The site on this target, a Stage 0 sporulation protein A homolog from Lachnospiraceae, poses a problem of mixed chemistry. Its largely helical surface sets aromatic rings beside charged side chains, so a binder must cover the rings without stranding the charges. The structures and binding outcomes described here all come from computation, not experiment.

Target sequence: MFNLSLIEGKILKKILIVEDGVTFLGLLSHVLRNQFEIYEACGVNEALKLLENISVDLICSDYNMPGGTGLELLEQLHRSGKKIPFILMSGTEDSFVTHSVKFYGGTFCNKTDSDLLTTIRKKANCE

Starting nanobody: EVQLVESGGGLVQAGGSLRLSCVASGITLGDHLMAWYRQPPGNERDWVATIGGGRTEYADSVKGRFTVSRDNAKNTLYLQMNSLEPEDTATYYCWDLRGNIWGQGTLVTVSS

A model of the two together, with the target as the first chain:
């Protein structure tokens, strides 16, 4: 809703959550939906198709998904020249995952970390 | 079928050099992200070096001594290891991001 007599632009940042786990996706989306405009994808291919038609301010992707990893998604975006802030979420902290994310300028976050939501909020707001 | 096959390991005296090779089949290396890891006896895998997107990165313990490179015509990733130390003794693995694919490893033993 826009009011010309009160121009205080509060544009909701757009987050794409890429996660094949229905329960985790639902919980994460529910918690964030009051602050952000949330888009959902269940895997790499669906995420890429969405990104052909929408612009988002942050991508939060799970690592292991059917049909491809979140690292493959990140690499494909990097190769296409897209510089969208990116969080890779994983239940484990394997060094090859964390080093690869950092190599492409992304952020790694453990799904069980109490800082997950804080990290998402910071990255979505460019903090 | 995608495969990575490491070779070039062996026994070498401290201060020596080895060049490891990782030949890929079923996949083209291109400029995709690939890495070398090593697993010392009885320990976890440690990151060694990464190449991709036109650049390279190295673990602090190997900077200045190791060089990662690739030859796309031969579909081969290399690790040139100079000034080897006994602490470099490990099984060395190459890894490709696209399928989370590991090779079988090649053993490097550095004797004092």
């Amino acid at each position: 809703m826009f009011n010309l007599s009160l121009i205080e632009g509060k544009i909701l940042k757009k987050i794409l959550i890429v996660e094949d786990g229905v329960t985790f996706l639902g919980l994460l989306s529910h918690v964030l939906r009051n602050q952000f405009e949330i888009y959902e994808a269940c895997g790499v291919n669906e995420a890429l198709k969405l990104l052909e038609n929408i612009s988002v301010d942050l991508i939060c992707s799970d690592y292991n998904m059917p049909g491809g990893t979140g690292l493959e998604l990140l690499e494909q975006l990097h190769r296409s020249g897209k510089k969208i802030p990116f969080i890779l979420m994983s239940g484990t902290e394997d060094s090859f995952v964390t080093h690869s994310v950092k190599f492409y300028g992304g952020t790694f976050c453990n799904k069980t970390d109490s800082d997950l939501l804080t990290t998402i909020r910071k990255k979505a707001n460019c903090e | 079928e995608v495969q990575l096959v490491e070779s070039g390991g062996g026994l070498v005296q401290a201060g020596g050099s080895l060049r490891l090779s990782c030949v890929a089949s079923g996949i083209t290396l291109g400029d995709h992200l690939m890495a070398w890891y090593r697993q010392p006896p009885g320990n976890e895998r440690d990151w060694v070096a990464t190449i991709g997107g036109g650049r390279t990165e190295y673990a602090d313990s190997v900077k200045g001594r190791f060089t990662v490179s690739r030859d796309n015509a031969k579909n081969t990733l290399y690790l040139q290891m100079n000034s080897l130390e006994p602490e470099d003794t490990a099984t060395y693995y190459c890894w490709d991001l696209r399928g989370n694919i590991w090779g079988q490893g090649t053993l490097v033993t550095v004797s004092s």

Residues are numbered sequentially along each chain, not by an antibody scheme. At the outset, the nanobody's CDR1 and CDR3 meet the target helix bearing Glu75, CDR2 lies against target Phe103, and framework aromatics reach target Phe96 and His99. Each design is made from, and compared with, the best so far, called the parent.

## Design 1: H32N

In CDR1, His32 hydrogen-bonds to target Glu75 and rests against both it and Arg79. With Asn in its place, predicted affinity falls sharply, and no reliable binding mode emerges. The shorter amide probably cannot match the ring's reach.

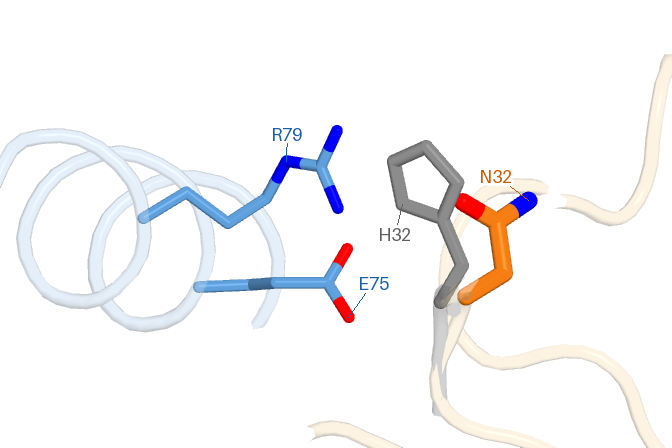
H32N is overlaid on the parent's pose near Glu75 and Arg79, with the old side chain gray, the new one orange and target residues blue. In every panel, a dashed line is a polar contact in that particular model; a bond that most other predictions lack is treated as absent in the text.

## Design 2: R98H

Arg98 of CDR3 only grazes target Glu72 and Glu75. Substituting His causes a large fall in predicted affinity and leaves the complex uncertain. Such light contacts do not explain the loss, though a positive charge may help near two carboxylates.

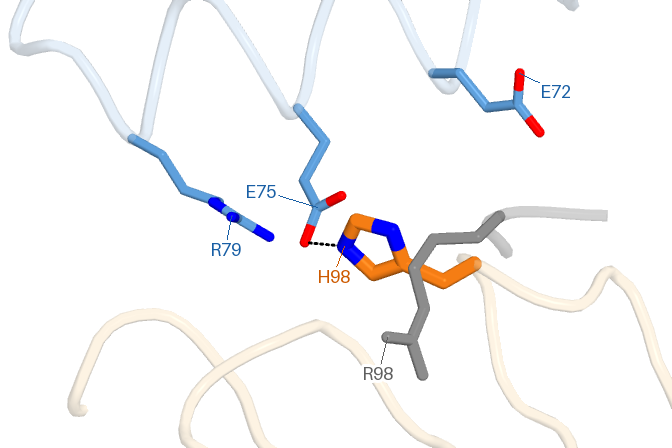
R98H is shown with target Glu72, Glu75 and Arg79.

## Design 3: L97F

Also in CDR3, Leu97 nestles against target Leu71, Glu72 and Glu75. Predicted affinity falls steeply with Phe, and the nanobody cannot be placed with confidence. A broad, rigid ring may fit this space poorly.

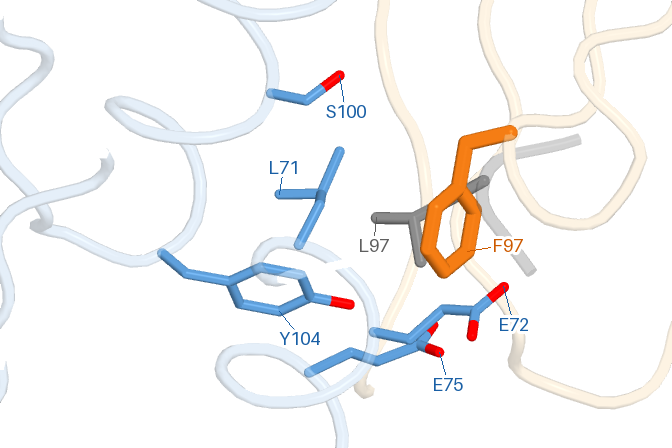
L97F appears among target Leu71, Glu72, Glu75, Ser100 and Tyr104.

## Design 4: T50D

Thr50 of CDR2 lies against target Phe103. Asp here brings a large fall in predicted affinity, with no dependable pose. Burying a carboxylate beside an aromatic ring is likely to be costly.

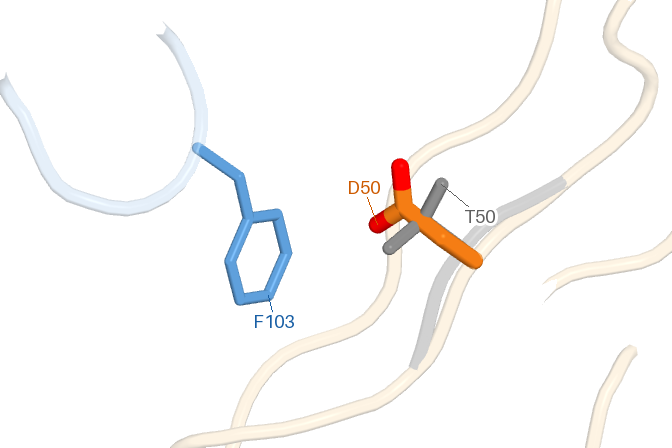
T50D is overlaid on the parent's pose beside target Phe103.

## Design 5: M34S

Met34 of CDR1 makes no sustained contact with the target. On substitution with Ser, predicted affinity rises, and this design becomes the parent. Ser34 makes no lasting contact either, and the nanobody's Asn100 loses its packing against target Phe96, so contacts do not account for the gain. This position usually faces the nanobody's core, and a smaller residue may let CDR1 settle differently.

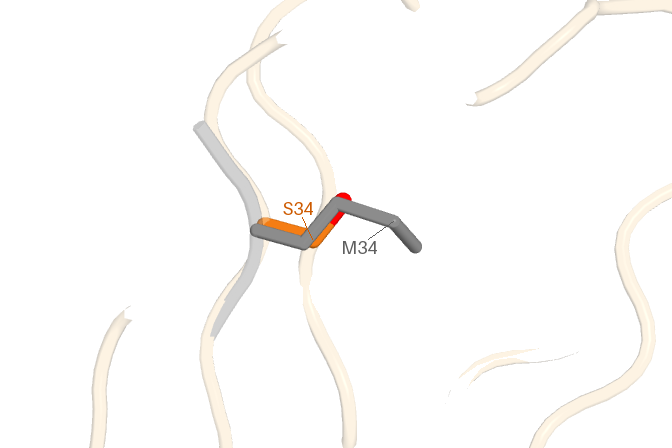
M34S is shown with no target residue close enough to draw.

## Design 6: T50I

Ile replaces the nanobody's Thr50, the neighbor of target Phe103. Predicted affinity falls far below the parent's, and no trustworthy complex forms in the model. Ile keeps the branching but adds bulk and removes the hydroxyl, either of which could be responsible.

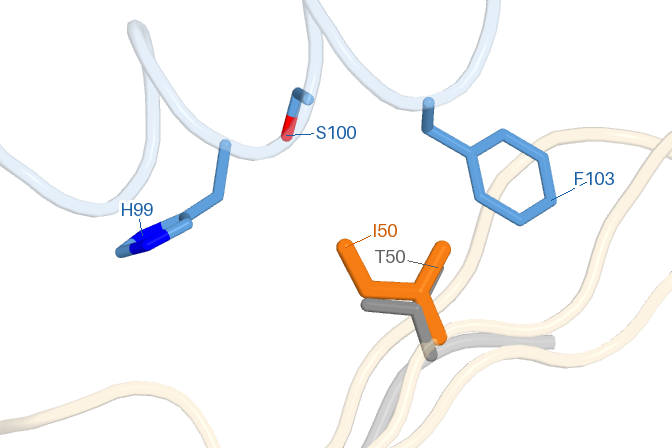
T50I is drawn with target His99, Ser100 and Phe103.

## Design 7: L33V

Leu33 of CDR1 touches target Ser100, Phe103 and Tyr104, while its backbone hydrogen-bonds to Glu75. With Val, predicted affinity falls heavily and the binding mode is unresolved. Val is probably too short to fill the space beside the two rings.

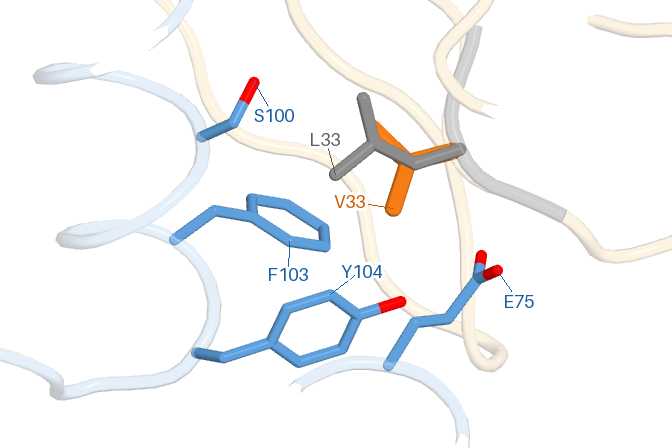
L33V is shown with target Glu75, Ser100, Phe103 and Tyr104.

## Design 8: L97T

Thr takes the place of the nanobody's Leu97, which contacts target Leu71, Glu72 and Glu75. The fall in predicted affinity is large, and the pose is uncertain. Since both a larger aromatic and a smaller polar residue fare badly, the site seems to need Leu's size and aliphatic shape.

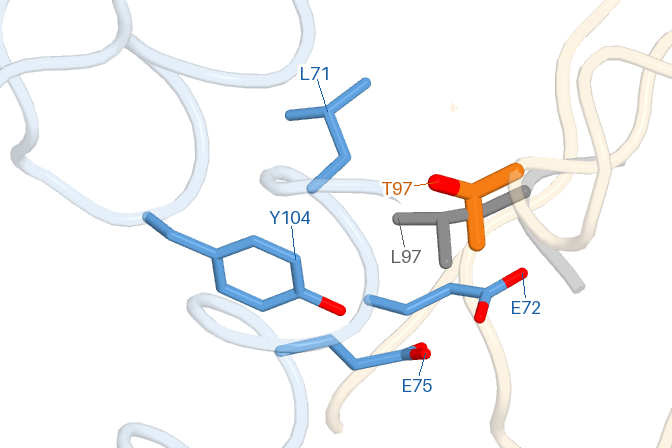
L97T appears beside target Leu71, Glu72, Glu75 and Tyr104.

## Design 9: H32Q

Gln replaces the nanobody's His32, which bonds to target Glu75 and leans on Arg79. Predicted affinity falls markedly, without a convincing complex. Gln reaches farther than Asn, so length alone is an unlikely explanation, and the imidazole's shape and bonding geometry may matter.

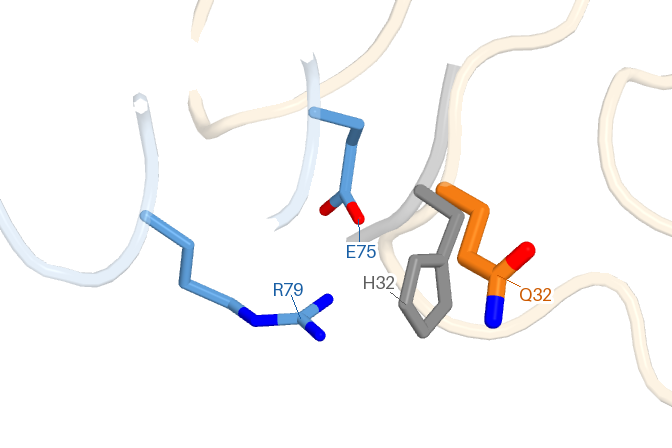
H32Q is drawn with target Glu75 and Arg79.

## Design 10: W95S

Trp95 of CDR3 presses against target Phe96. Reducing it to Ser makes predicted affinity fall sharply and leaves no credible pose. Losing the indole probably uncovers the target's ring and may also weaken the base of the loop.

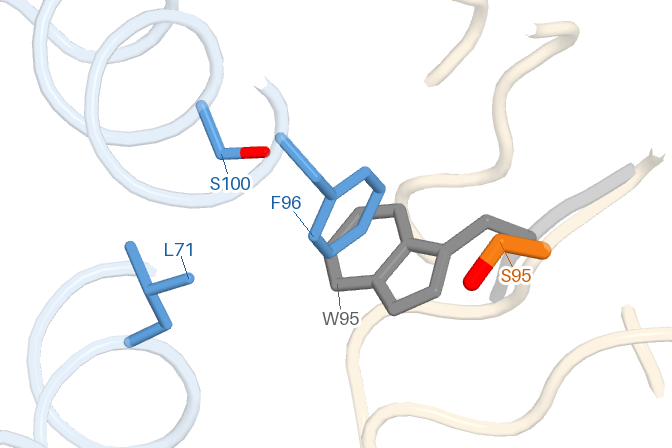
W95S is shown with target Leu71, Phe96 and Ser100.

## Design 11: G52A

Gly52 of CDR2 just brushes target Phe103 and Tyr104. Predicted affinity rises with Ala, and the new parent carries M34S/G52A. Ala52 now sits against Phe103, which suggests that its methyl group fills a small nonpolar gap.

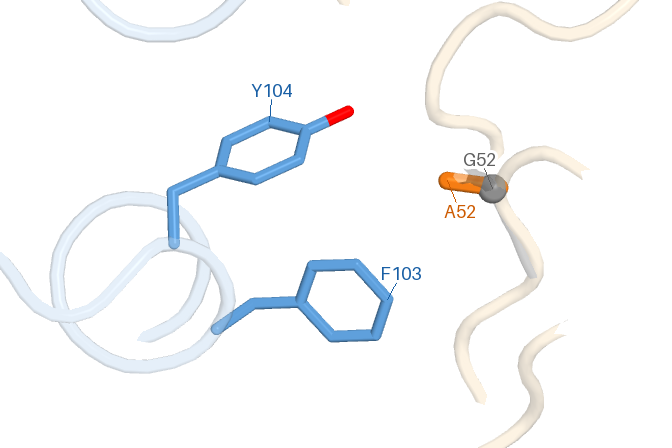
G52A appears beside target Phe103 and Tyr104.

## Design 12: A52S

Ser adds a hydroxyl to the nanobody's Ala52, which rests on target Phe103. Predicted affinity falls, and Ala is retained. Ser52 touches both Phe103 and Tyr104 and hydrogen-bonds to the latter, but that bond may not repay the cost of stripping water from the hydroxyl.

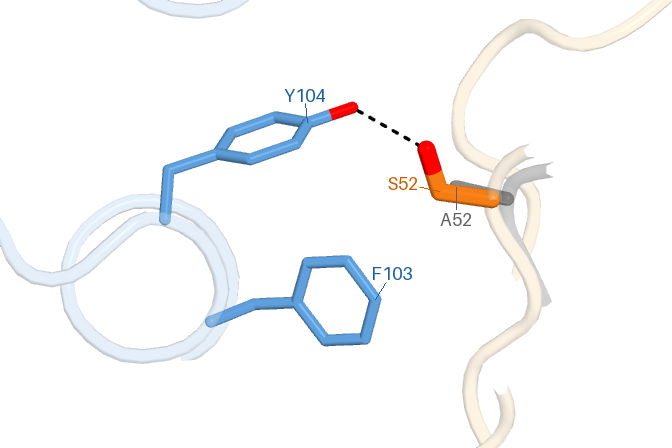
A52S is drawn with target Phe103 and Tyr104.

## Design 13: L33V

Val is now tested in the M34S/G52A parent, where Leu33 contacts target Ser100, Phe103 and Tyr104 and bonds to Glu75 through its backbone. Again predicted affinity falls steeply, and the placement is unreliable. The added methyl at nanobody position 52 apparently cannot compensate for the shorter side chain.

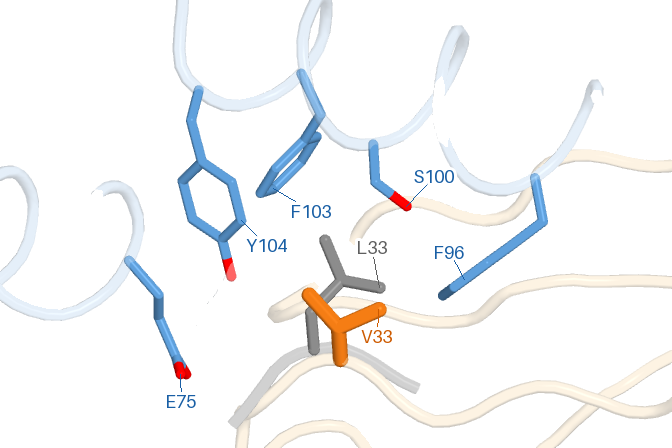
L33V is shown among target Glu75, Phe96, Ser100, Phe103 and Tyr104.

## Design 14: T50V

Val exchanges the hydroxyl of the nanobody's Thr50, beside target Phe103, for a methyl. A large fall in predicted affinity follows, with no well-defined complex. Because Val is nearly the size of Thr, the hydroxyl, absent also from Asp and Ile, may be what matters, although it makes no evident hydrogen bond to the target.

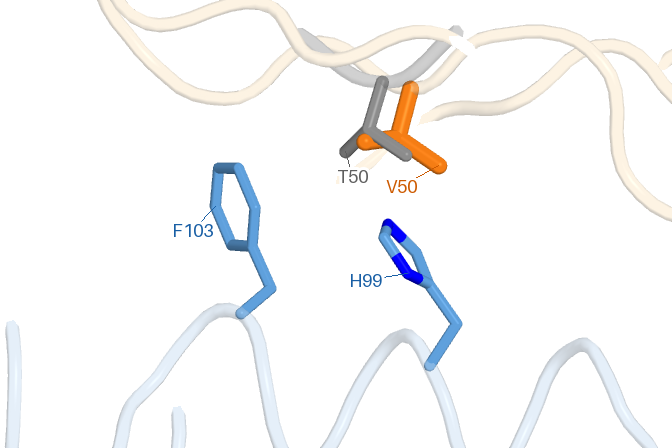
T50V appears with target His99 and Phe103.

## Design 15: E57D

Glu57 of CDR2 lies along target Phe103. Shortening it to Asp leaves predicted affinity essentially unchanged, and the parent keeps Glu. Asp57 holds the same contact, while the nanobody's Trp95 gains one with target Ser100. Exact length seems unimportant here.

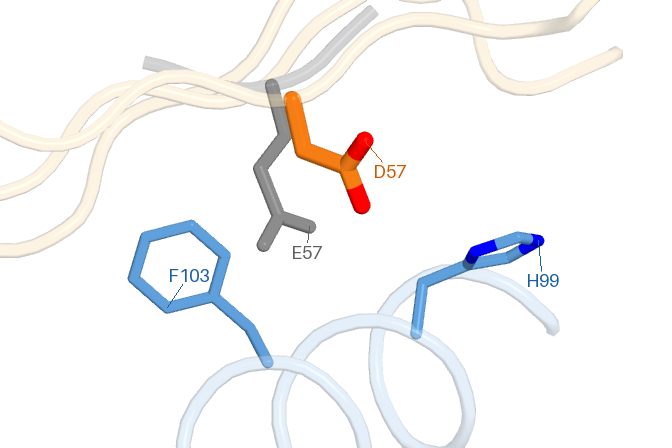
E57D is drawn with target His99 and Phe103.

## Design 16: H32N

In the M34S/G52A parent, Asn replaces His32, the partner of target Glu75 and Arg79. Predicted affinity falls a long way. Asn32 hydrogen-bonds to Arg79 instead of Glu75, and the backbone of the nanobody's Leu33 loses its own bond to Glu75. The nanobody's Arg98 forms a salt bridge with Glu75 but comes close to the like-charged target Arg79. His32 thus appears to organize this polar network in a way the amides cannot.

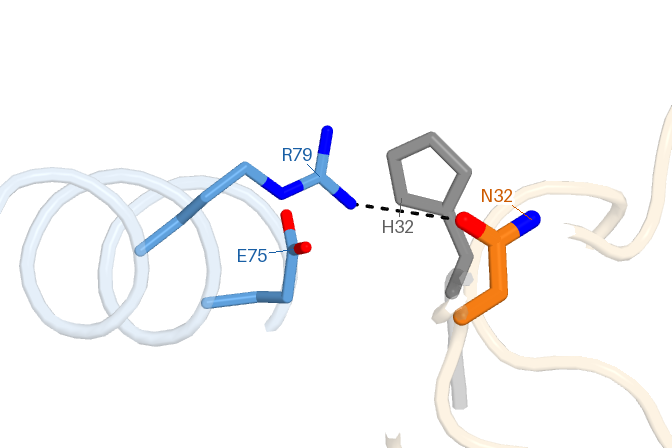
H32N is shown with target Glu75 and Arg79.

## Design 17: E57S

Ser removes the charge of the nanobody's Glu57, next to target Phe103. Predicted affinity falls, so the parent stands. Ser57 still touches Phe103, and the contacts offer no clear explanation. As Asp is tolerated, the carboxylate may help, perhaps by steadying CDR2.

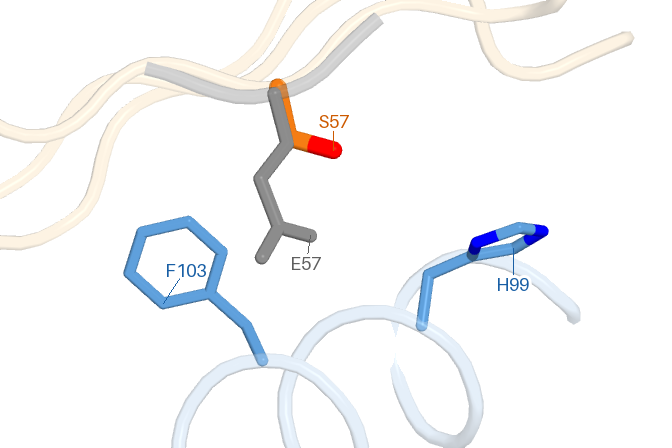
E57S appears beside target His99 and Phe103.

## What the predictions favor

The best design is M34S/G52A, with a predicted affinity far above that of the starting nanobody and a moderately confident modelled interface.

Final nanobody: EVQLVESGGGLVQAGGSLRLSCVASGITLGDHLSAWYRQPPGNERDWVATIAGGRTEYADSVKGRFTVSRDNAKNTLYLQMNSLEPEDTATYYCWDLRGNIWGQGTLVTVSS

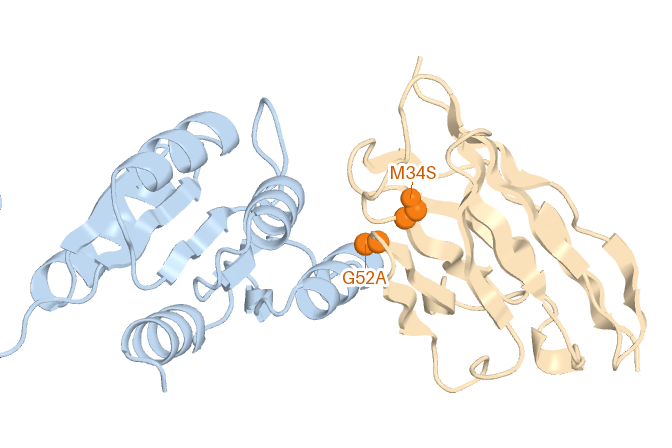
The final complex shows the target in pale blue and the nanobody in pale orange, with the M34S/G52A side chains as orange spheres.

The predictions favor close coverage of the target's exposed rings. Target Phe103 is surrounded by the nanobody's Leu33, Thr50, Ala52, Glu57 and Arg55, the last also bonding to its backbone. Here the preferences are Leu at 33, Thr at 50, Ala at 52 and an acidic residue at 57. Target Phe96 is covered by the nanobody's Tyr37, Trp95 and Trp102, and target His99 by Trp47. Of these aromatics only Trp95 is tested, and Ser is a poor replacement. The nanobody's Asn100, also untested, hydrogen-bonds to target Tyr63 in the final model.

Around target Glu75, the models favor His at nanobody position 32, the backbone bond from Leu33, Leu at 97 and Arg at 98. Away from direct contact, Ser is preferred to Met at 34. The predictions argue against amides at 32, shortening Leu33, resizing Leu97, and acidic or purely aliphatic replacements for Thr50. They also caution against adding a polar group at 52 merely to gain a hydrogen bond.